# Reading a nanobody interface on ribosomal protein bL25

The surface this nanobody covers combines one face of a helix, neighbouring strands and several loops, mixing nonpolar side chains with polar and charged ones. It belongs to the target, a bacterial large ribosomal subunit protein bL25 containing an L25 domain.

Target sequence: MYMAISATVHQGLTKGQRKEWRRKGYATAVLYGKGRAPLQLLVPAHEVIQAVVQQGGKKNAVLELSIQNGSAAVYQVRVKEIQRHLTSHEPIHFDFHVQDASGTV

Starting nanobody: QVQLVESGGGVVQPGRSLRLSCAASGFTVGDYPMGWYRQAPGKQRELVAYILADSGTTRYADSVKGRFTISRDNSKNTMYLQMNSLKPEDTAVYYCARYEDLFDGADYWGQGTQVTVSS

Structure prediction before any mutation:
């Protein structure tokens, strides 16, 4: 079993706030799925990247996100999209989709 | 034809160092992201480190940070893994890999080189 990637829910960030978080190694993300309201998240970009690379790419990866604020919850998610900075190619935003089954195939 | 050939493995005592080499042919090292993985007996293959194309930005698994260094020498078309302060838990077959895109998984693998750290 692996440690869950810590995620923090936010209610919206200004352009300046997003830049500051990116400088600290965080990317924004959205978590969505059938039957649930979307969550806007901050995630440690390098931990997400390493998990995707470890699992053989975004088509194969299933990540666990542990929500650190609010109703502390754990989600099993797939990476649907990765937005990258145009010149540096560093990830700046992740689209996470909740997996249909809670950690089962 | 793309080929990756690892070398430099061996049997060493804890606390010693080894440098692994990954000689590449059929492409230019530096034009593609590349990485090192390891697989211990009975364990899943795990990412050790990767190095990005062009920029050469490196990242490491937590278990090896501060002890291992990934690098490349474009003039020799070779990627390296310097492994310092080796521990018994570093015992594994080490593989180098190339990616077309880091997020799509590795597209080429070497055959591996054995590293054994025993007291």
């Amino acid at each position: 079993m692996y440690m869950a990637i810590s995620a923090t829910v936010h209610q919206g960030l200004t352009k300046g706030q997003r830049k500051e978080w990116r400088r600290k190694g965080y990317a924004t993300a959205v978590l969505y799925g059938k039957g649930r309201a979307p969550l806007q998240l901050l995630v440690p970009a390098h931990e997400v990247i390493q998990a995707v690379v470890q699992q053989g790419g975004k088509k194969n990866a299933v990540l666990e996100l542990s929500i650190q604020n609010g109703s502390a919850a754990v989600y099993q998610v797939r990476v649907k999209e990765i937005q990258r900075h145009l010149t540096s190619h560093e990830p700046i935003h992740f689209d996470f989709h909740v997996q249909d089954a809670s950690g089962t195939v | 034809q793309v080929q990756l050939v690892e070398s430099g493995g061996g049997v060493v005592q804890p606390g010693r160092s080894l440098r692994l080499s990954c000689a590449a042919s059929g492409f230019t090292v530096g034009d593609y992201p590349m990485g090192w993985y390891r697989q211990a007996p009975g364990k899943q293959r795990e990412l050790v480190a990767y190095i990005l194309a062009d920029s050469g930005t490196t990242r490491y698994a937590d278990s090896v940070k501060g002890r291992f260094t990934i690098s490349r020498d474009n003039s020799k078309n070779t990627m390296y893994l310097q492994m310092n302060s080796l521990k018994p838990e570093d015992t594994a077959v080490y593989y180098c890999a190339r990616y077309e895109d880091l997020f799509d998984g590795a597209d080429y693998w070497g055959q591996g080189t054995q590293v054994t750290v025993s007291s």

All structures and mutation effects here come from computer predictions, not measurements. Numbering is sequential along each chain, and mutations are always in the nanobody, whose binding loops are called CDRs. The baseline is the best design so far.

## Gly105 to Thr

Problem: What happens when this CDR3 glycine acquires a branched side chain?

Solution: The design underperforms in silico. Gly105 only grazes target Gly56 and Gly57. The mutant cannot be placed reliably, so the cause is unclear.

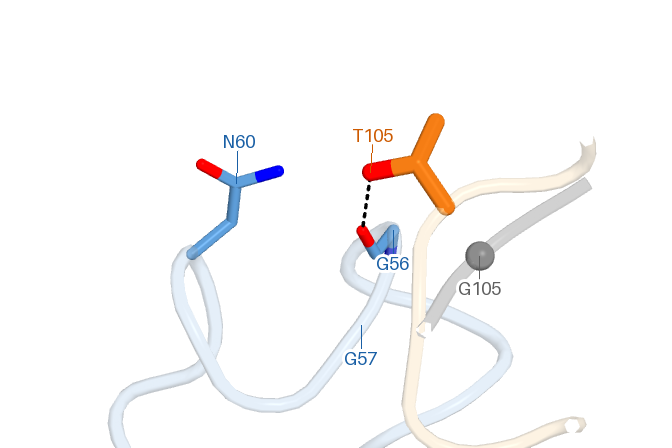
Gly105 to Thr near target Gly56, Gly57 and Asn60, with the old residue gray, the new orange and the target blue. The close-ups each come from a single predicted structure, whose polar contacts are dashed; the text goes by what most predictions agree on, which may be fewer bonds.

## Asp54 to Arg, Phe103 to Trp

Problem: How does a CDR2 charge reversal fare alongside a larger CDR3 aromatic?

Solution: The pair outperforms in silico and becomes the baseline. Phe103 lies against target Ile49, Val52, Ile82, Arg84 and Pro91. Tryptophan keeps these and the backbone hydrogen bond to target Lys58, adding Val48 and Phe94. Neither residue at 54 makes steady contact. Elsewhere, binder Tyr50 meets target Gln50, and binder Asp104 forms a salt bridge with Lys58. Better filling of a hydrophobic pocket is plausible, but neither mutation is isolated.

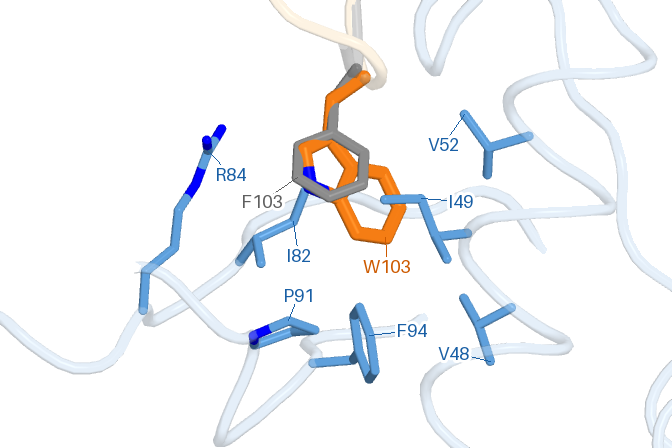
Phe103 to Trp among target Val48, Ile49, Val52, Ile82 and Phe94.

## Gly105 to Leu

Problem: Does a nonpolar side chain suit position 105?

Solution: It underperforms in silico. Leucine rests on target Gly56 and CDR2 gains loop contacts, but binder Trp103 loses target Val48, Val52 and Pro91, possibly the costlier change.

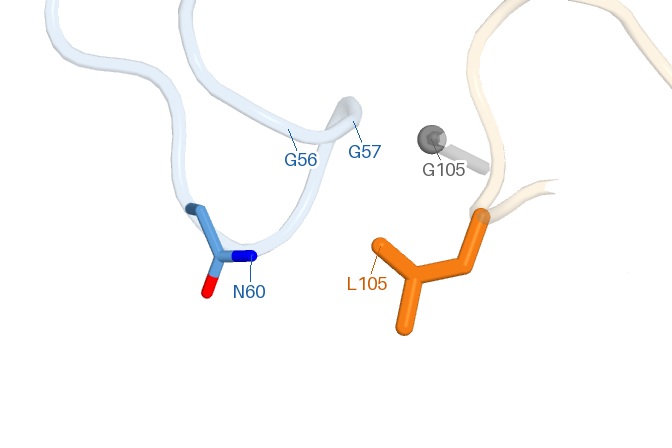
Gly105 to Leu beside target Gly56, Gly57 and Asn60.

## Arg59 to Ile

Problem: What follows from trading charge for hydrocarbon here in CDR2?

Solution: Isoleucine underperforms in silico. It touches target His46 and Gln50 but cannot make arginine's hydrogen bond to His46, and binder Tyr50 loses Gln50. This polar patch may prefer a polar partner.

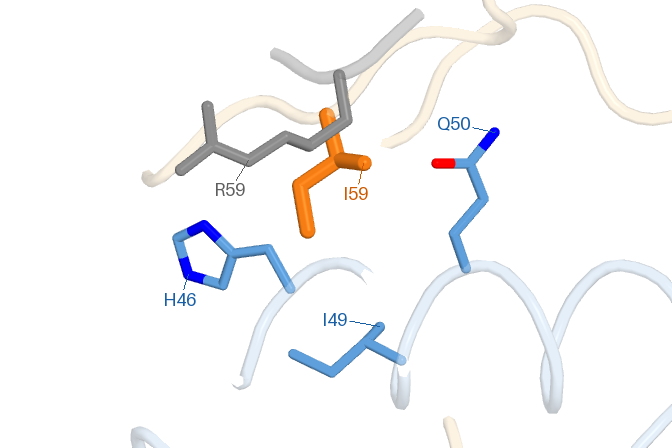
Arg59 to Ile with target His46, Ile49 and Gln50.

## Tyr99 to Leu, Gly105 to Glu

Problem: What if CDR3 loses a ring and gains an acid?

Solution: In silico, the design underperforms by a wide margin. Tyr99 normally contacts target Val53, while Gly105 skims Gly56 and Gly57. Without a dependable model of the new complex, neither mutation can be singled out.

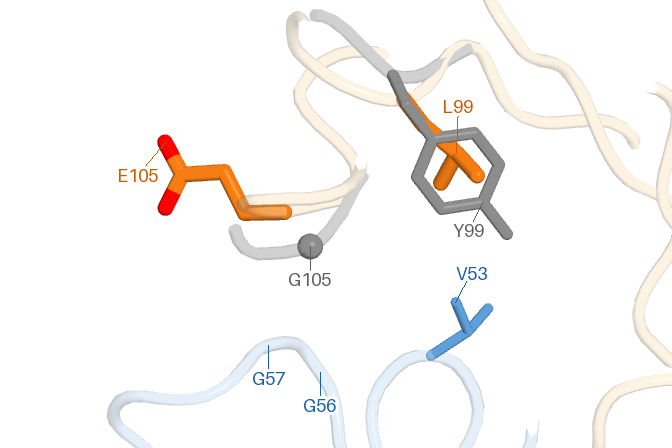
Tyr99 to Leu and Gly105 to Glu, laid onto the earlier pose, with target Val53, Gly56 and Gly57.

## Trp103 to Leu

Problem: How does an aliphatic residue compare at 103?

Solution: Leucine underperforms tryptophan in silico. It keeps the backbone bond and target Ile49, Ile82 and Arg84, but loses Val48, Val52, Pro91 and Phe94, suggesting an underfilled pocket. Binder Asp104 also loses its salt bridge.

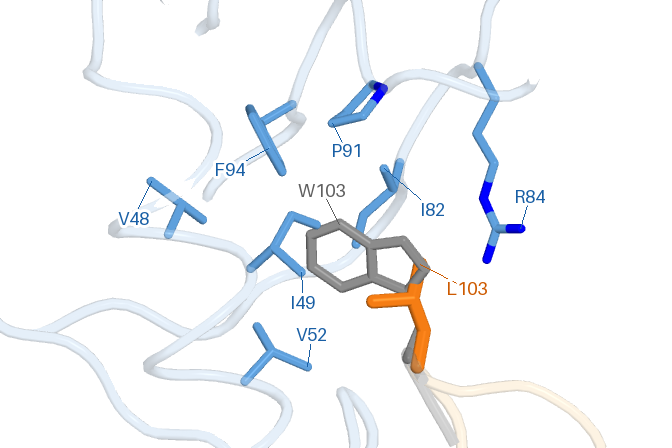
Trp103 to Leu among target Val48, Ile49, Val52, Ile82 and Phe94.

## Leu102 to Ile

Problem: Does moving a methyl branch in CDR3 matter?

Solution: Isoleucine outperforms in silico and is carried forward. Leucine touches target Ile49 and Val53, whereas isoleucine here touches only Val53, so the contacts do not explain the gain.

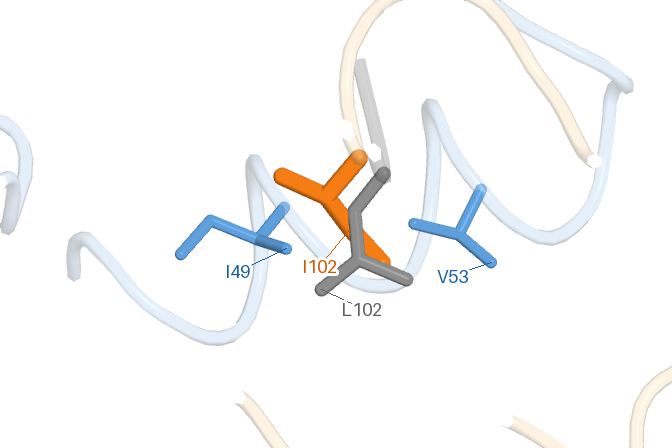
Leu102 to Ile beside target Ile49 and Val53.

## Trp103 to Val

Problem: What does a compact, branched residue do at 103?

Solution: This design underperforms in silico. Valine keeps the backbone bond and meets target Val52, Lys58 and Ile82, but seems too short for Val48, Ile49, Pro91 and Phe94. The salt bridge from binder Asp104 disappears.

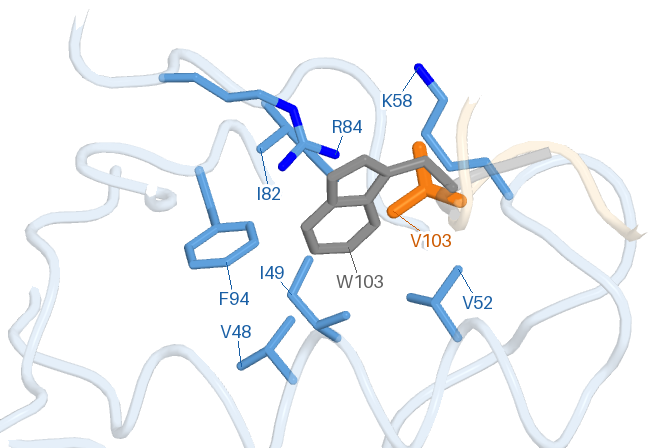
Trp103 to Val with target Val48, Ile49, Val52, Lys58 and Ile82.

## Trp103 to Leu, alongside Ile102

Problem: How does leucine fare with its new neighbour?

Solution: It underperforms heavily in silico. Leucine picks up target Arg84 but gives up Val48, Pro91 and Phe94, while binder Tyr50 loses target Ile49. The broad indole ring again appears to fit better.

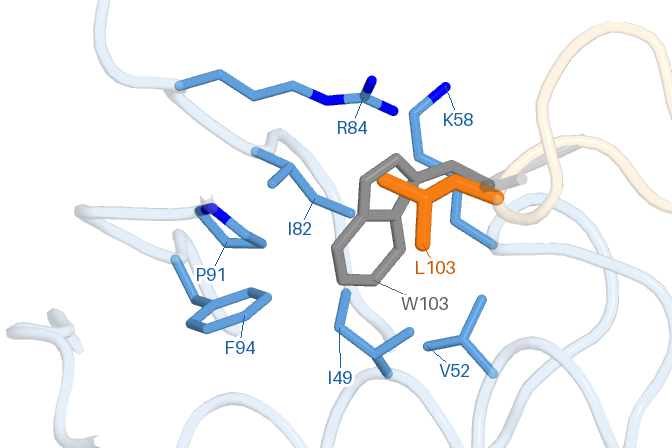
Trp103 to Leu amid target Ile49, Val52, Arg84, Pro91 and Phe94.

## Tyr50 to Trp

Problem: Does this CDR2 position favor a larger ring?

Solution: Tryptophan underperforms in silico. Tyrosine lies along target Ile49, Gln50 and Val53. Its replacement keeps Ile49 and exchanges the others for His46, perhaps following the helix less well.

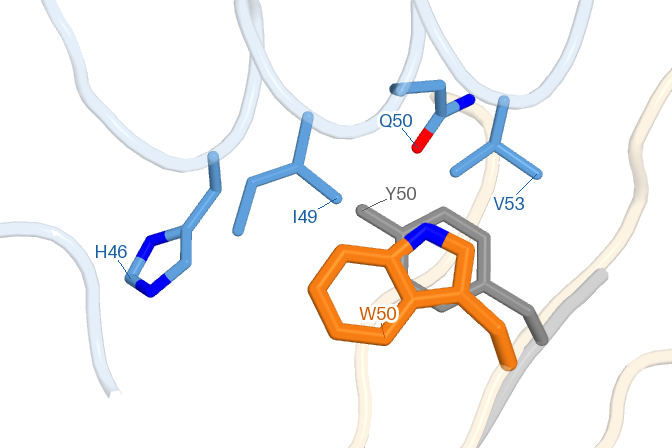
Tyr50 to Trp with target His46, Ile49, Gln50 and Val53.

## Arg54 to Tyr, Tyr99 to Phe

Problem: What if CDR2 gains a ring while CDR3 sheds a hydroxyl?

Solution: Together they underperform in silico. Arg54 touches target His89 in this baseline, whereas tyrosine finds no lasting partner. Phe99 preserves the contact with target Val53. Either mutation could be responsible.

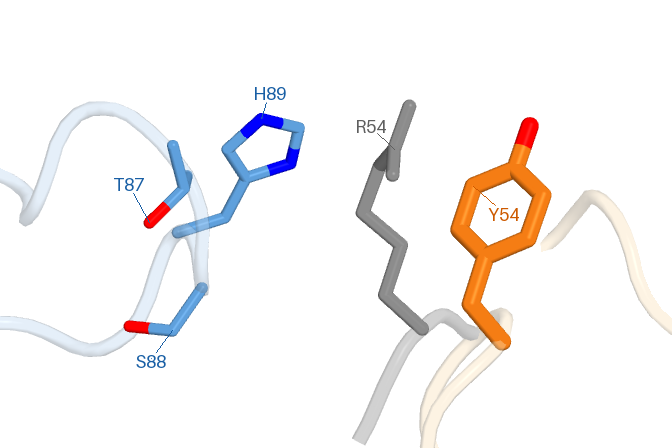
Arg54 to Tyr near target Thr87, Ser88 and His89.

## Gly105 to Leu, alongside Ile102

Problem: How does the current baseline respond to leucine at 105?

Solution: The two are roughly level in silico. Leucine again meets target Gly56. Binder Asp104 loses its salt bridge, but this time Trp103 keeps its pocket contacts, which may explain the tolerance. Glycine stays.

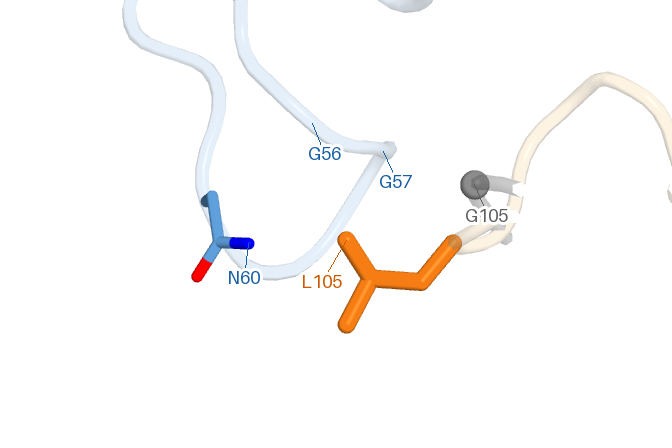
Gly105 to Leu near target Gly56, Gly57 and Asn60.

## Arg54 to His

Problem: What comes of a shorter, mostly neutral residue at 54?

Solution: It about matches the baseline in silico. The contact with target His89 disappears, suggesting that it contributes little. Arginine is retained.

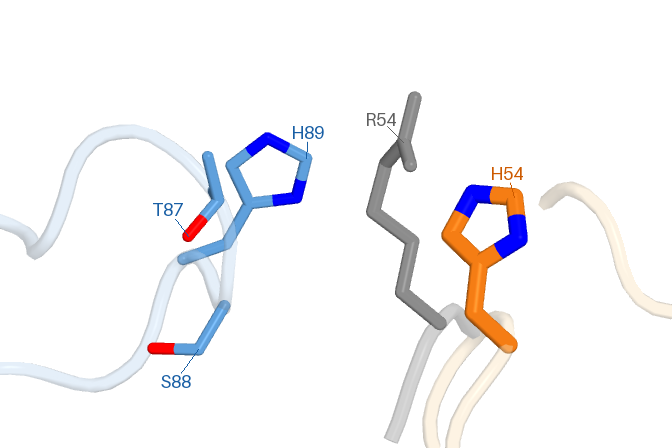
Arg54 to His beside target Thr87, Ser88 and His89.

## Arg59 to Ser

Problem: How does a small hydroxyl side chain do at 59?

Solution: Serine outperforms in silico and joins the baseline. Arginine, by now merely touching target His46, gives way to a hydrogen bond with Gln50. Binder framework residues Arg45 and Leu47 gain backbone hydrogen bonds to target Gln54, and Leu47 shifts its packing from Gln54 to Gln50. A short polar residue may let the helix settle against the framework.

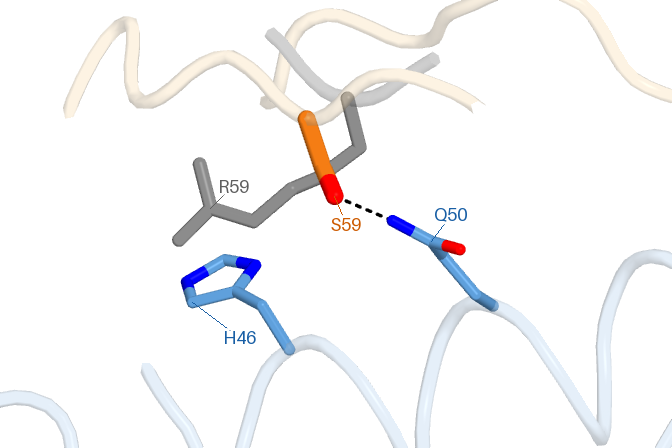
Arg59 to Ser with target His46 and Gln50.

## Leu52 to Tyr, Trp103 to Ile

Problem: What if CDR2 gains an aromatic as CDR3 loses one?

Solution: The combination greatly underperforms in silico. In the baseline, Leu52 touches target His46 and Trp103 fills the pocket. The mutant's placement is uncertain. Losing tryptophan fits earlier results, but Tyr52 may contribute.

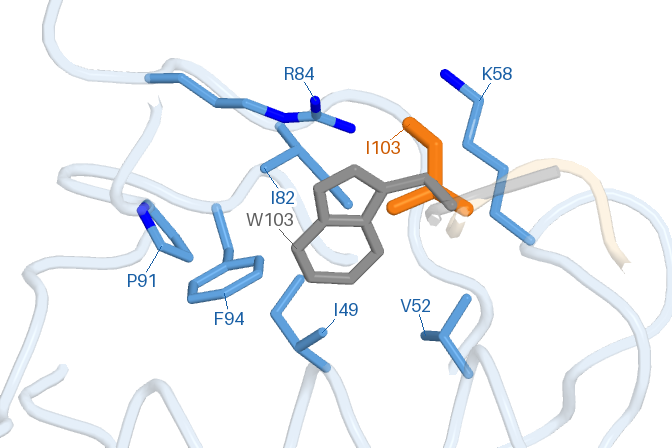
Trp103 to Ile among target Ile49, Val52, Ile82, Pro91 and Phe94.

## Leu52 to Asn, Ser55 to Asp

Problem: Does a more polar CDR2 suit this surface?

Solution: In silico, this pair underperforms sharply. Asn52 loses leucine's contact with target His46. Ser55 hydrogen-bonds to target Glu90, whereas aspartate puts a like charge beside it. Binder Arg45 and Tyr50 also lose hydrogen bonds. Repulsion is a likely factor, though the mutations are not separated.

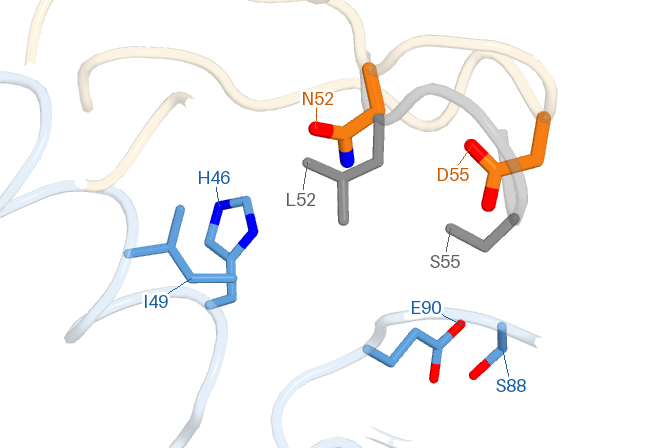
Leu52 to Asn and Ser55 to Asp with target His46, Ile49, Ser88 and Glu90.

## Ser59 to Tyr

Problem: What if the hydroxyl at 59 sits on a ring?

Solution: Tyrosine underperforms serine in silico. It touches target Gln50 without the hydrogen bond. The framework's backbone bonds to target Gln54 vanish, as does binder Tyr50's bond to His46, suggesting that bulk disturbs the fit.

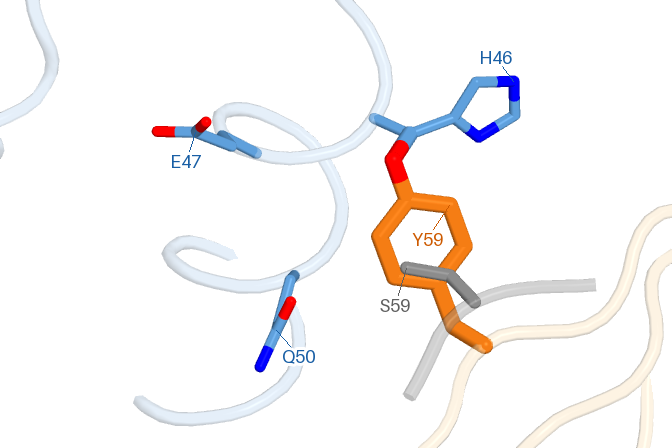
Ser59 to Tyr near target His46, Glu47 and Gln50.

## What this target wants

The best design combines Asp54 to Arg, Arg59 to Ser, Leu102 to Ile and Phe103 to Trp. It far outperforms the start in silico, with a confidently predicted interface.

Final nanobody: QVQLVESGGGVVQPGRSLRLSCAASGFTVGDYPMGWYRQAPGKQRELVAYILARSGTTSYADSVKGRFTISRDNSKNTMYLQMNSLKPEDTAVYYCARYEDIWDGADYWGQGTQVTVSS

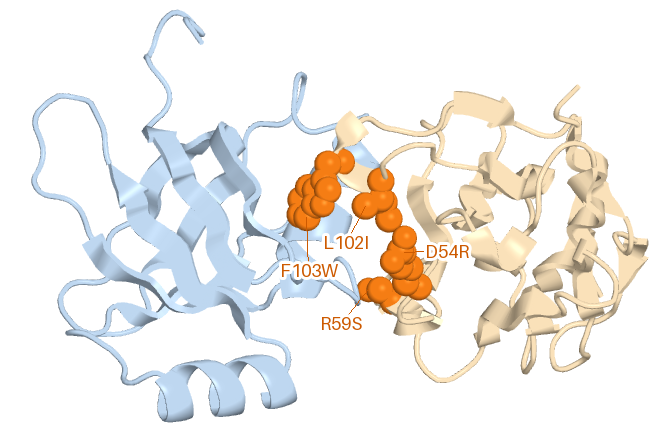
The final complex, with the target pale blue, the binder pale orange and mutated side chains as orange spheres.

The predictions favor tryptophan at binder position 103, filling the pocket between helix and strands while its backbone pairs with target Lys58. Nearby, binder Ile102 and Tyr99 cover target Val53, and binder Asp101 forms a salt bridge with target Arg84.

Along the helix, they favor small, polar Ser59 facing target Gln50, with binder Tyr50 and Leu52 against target His46 and the framework backbone bonded to target Gln54. Neutral Ser55 in the binder partners target Glu90, while position 54 accepts arginine or histidine.

The predictions discourage smaller aliphatic residues at 103, isoleucine or tyrosine at 59, tryptophan at 50 and probably an acid at 55. At 105, nothing tried improves on glycine.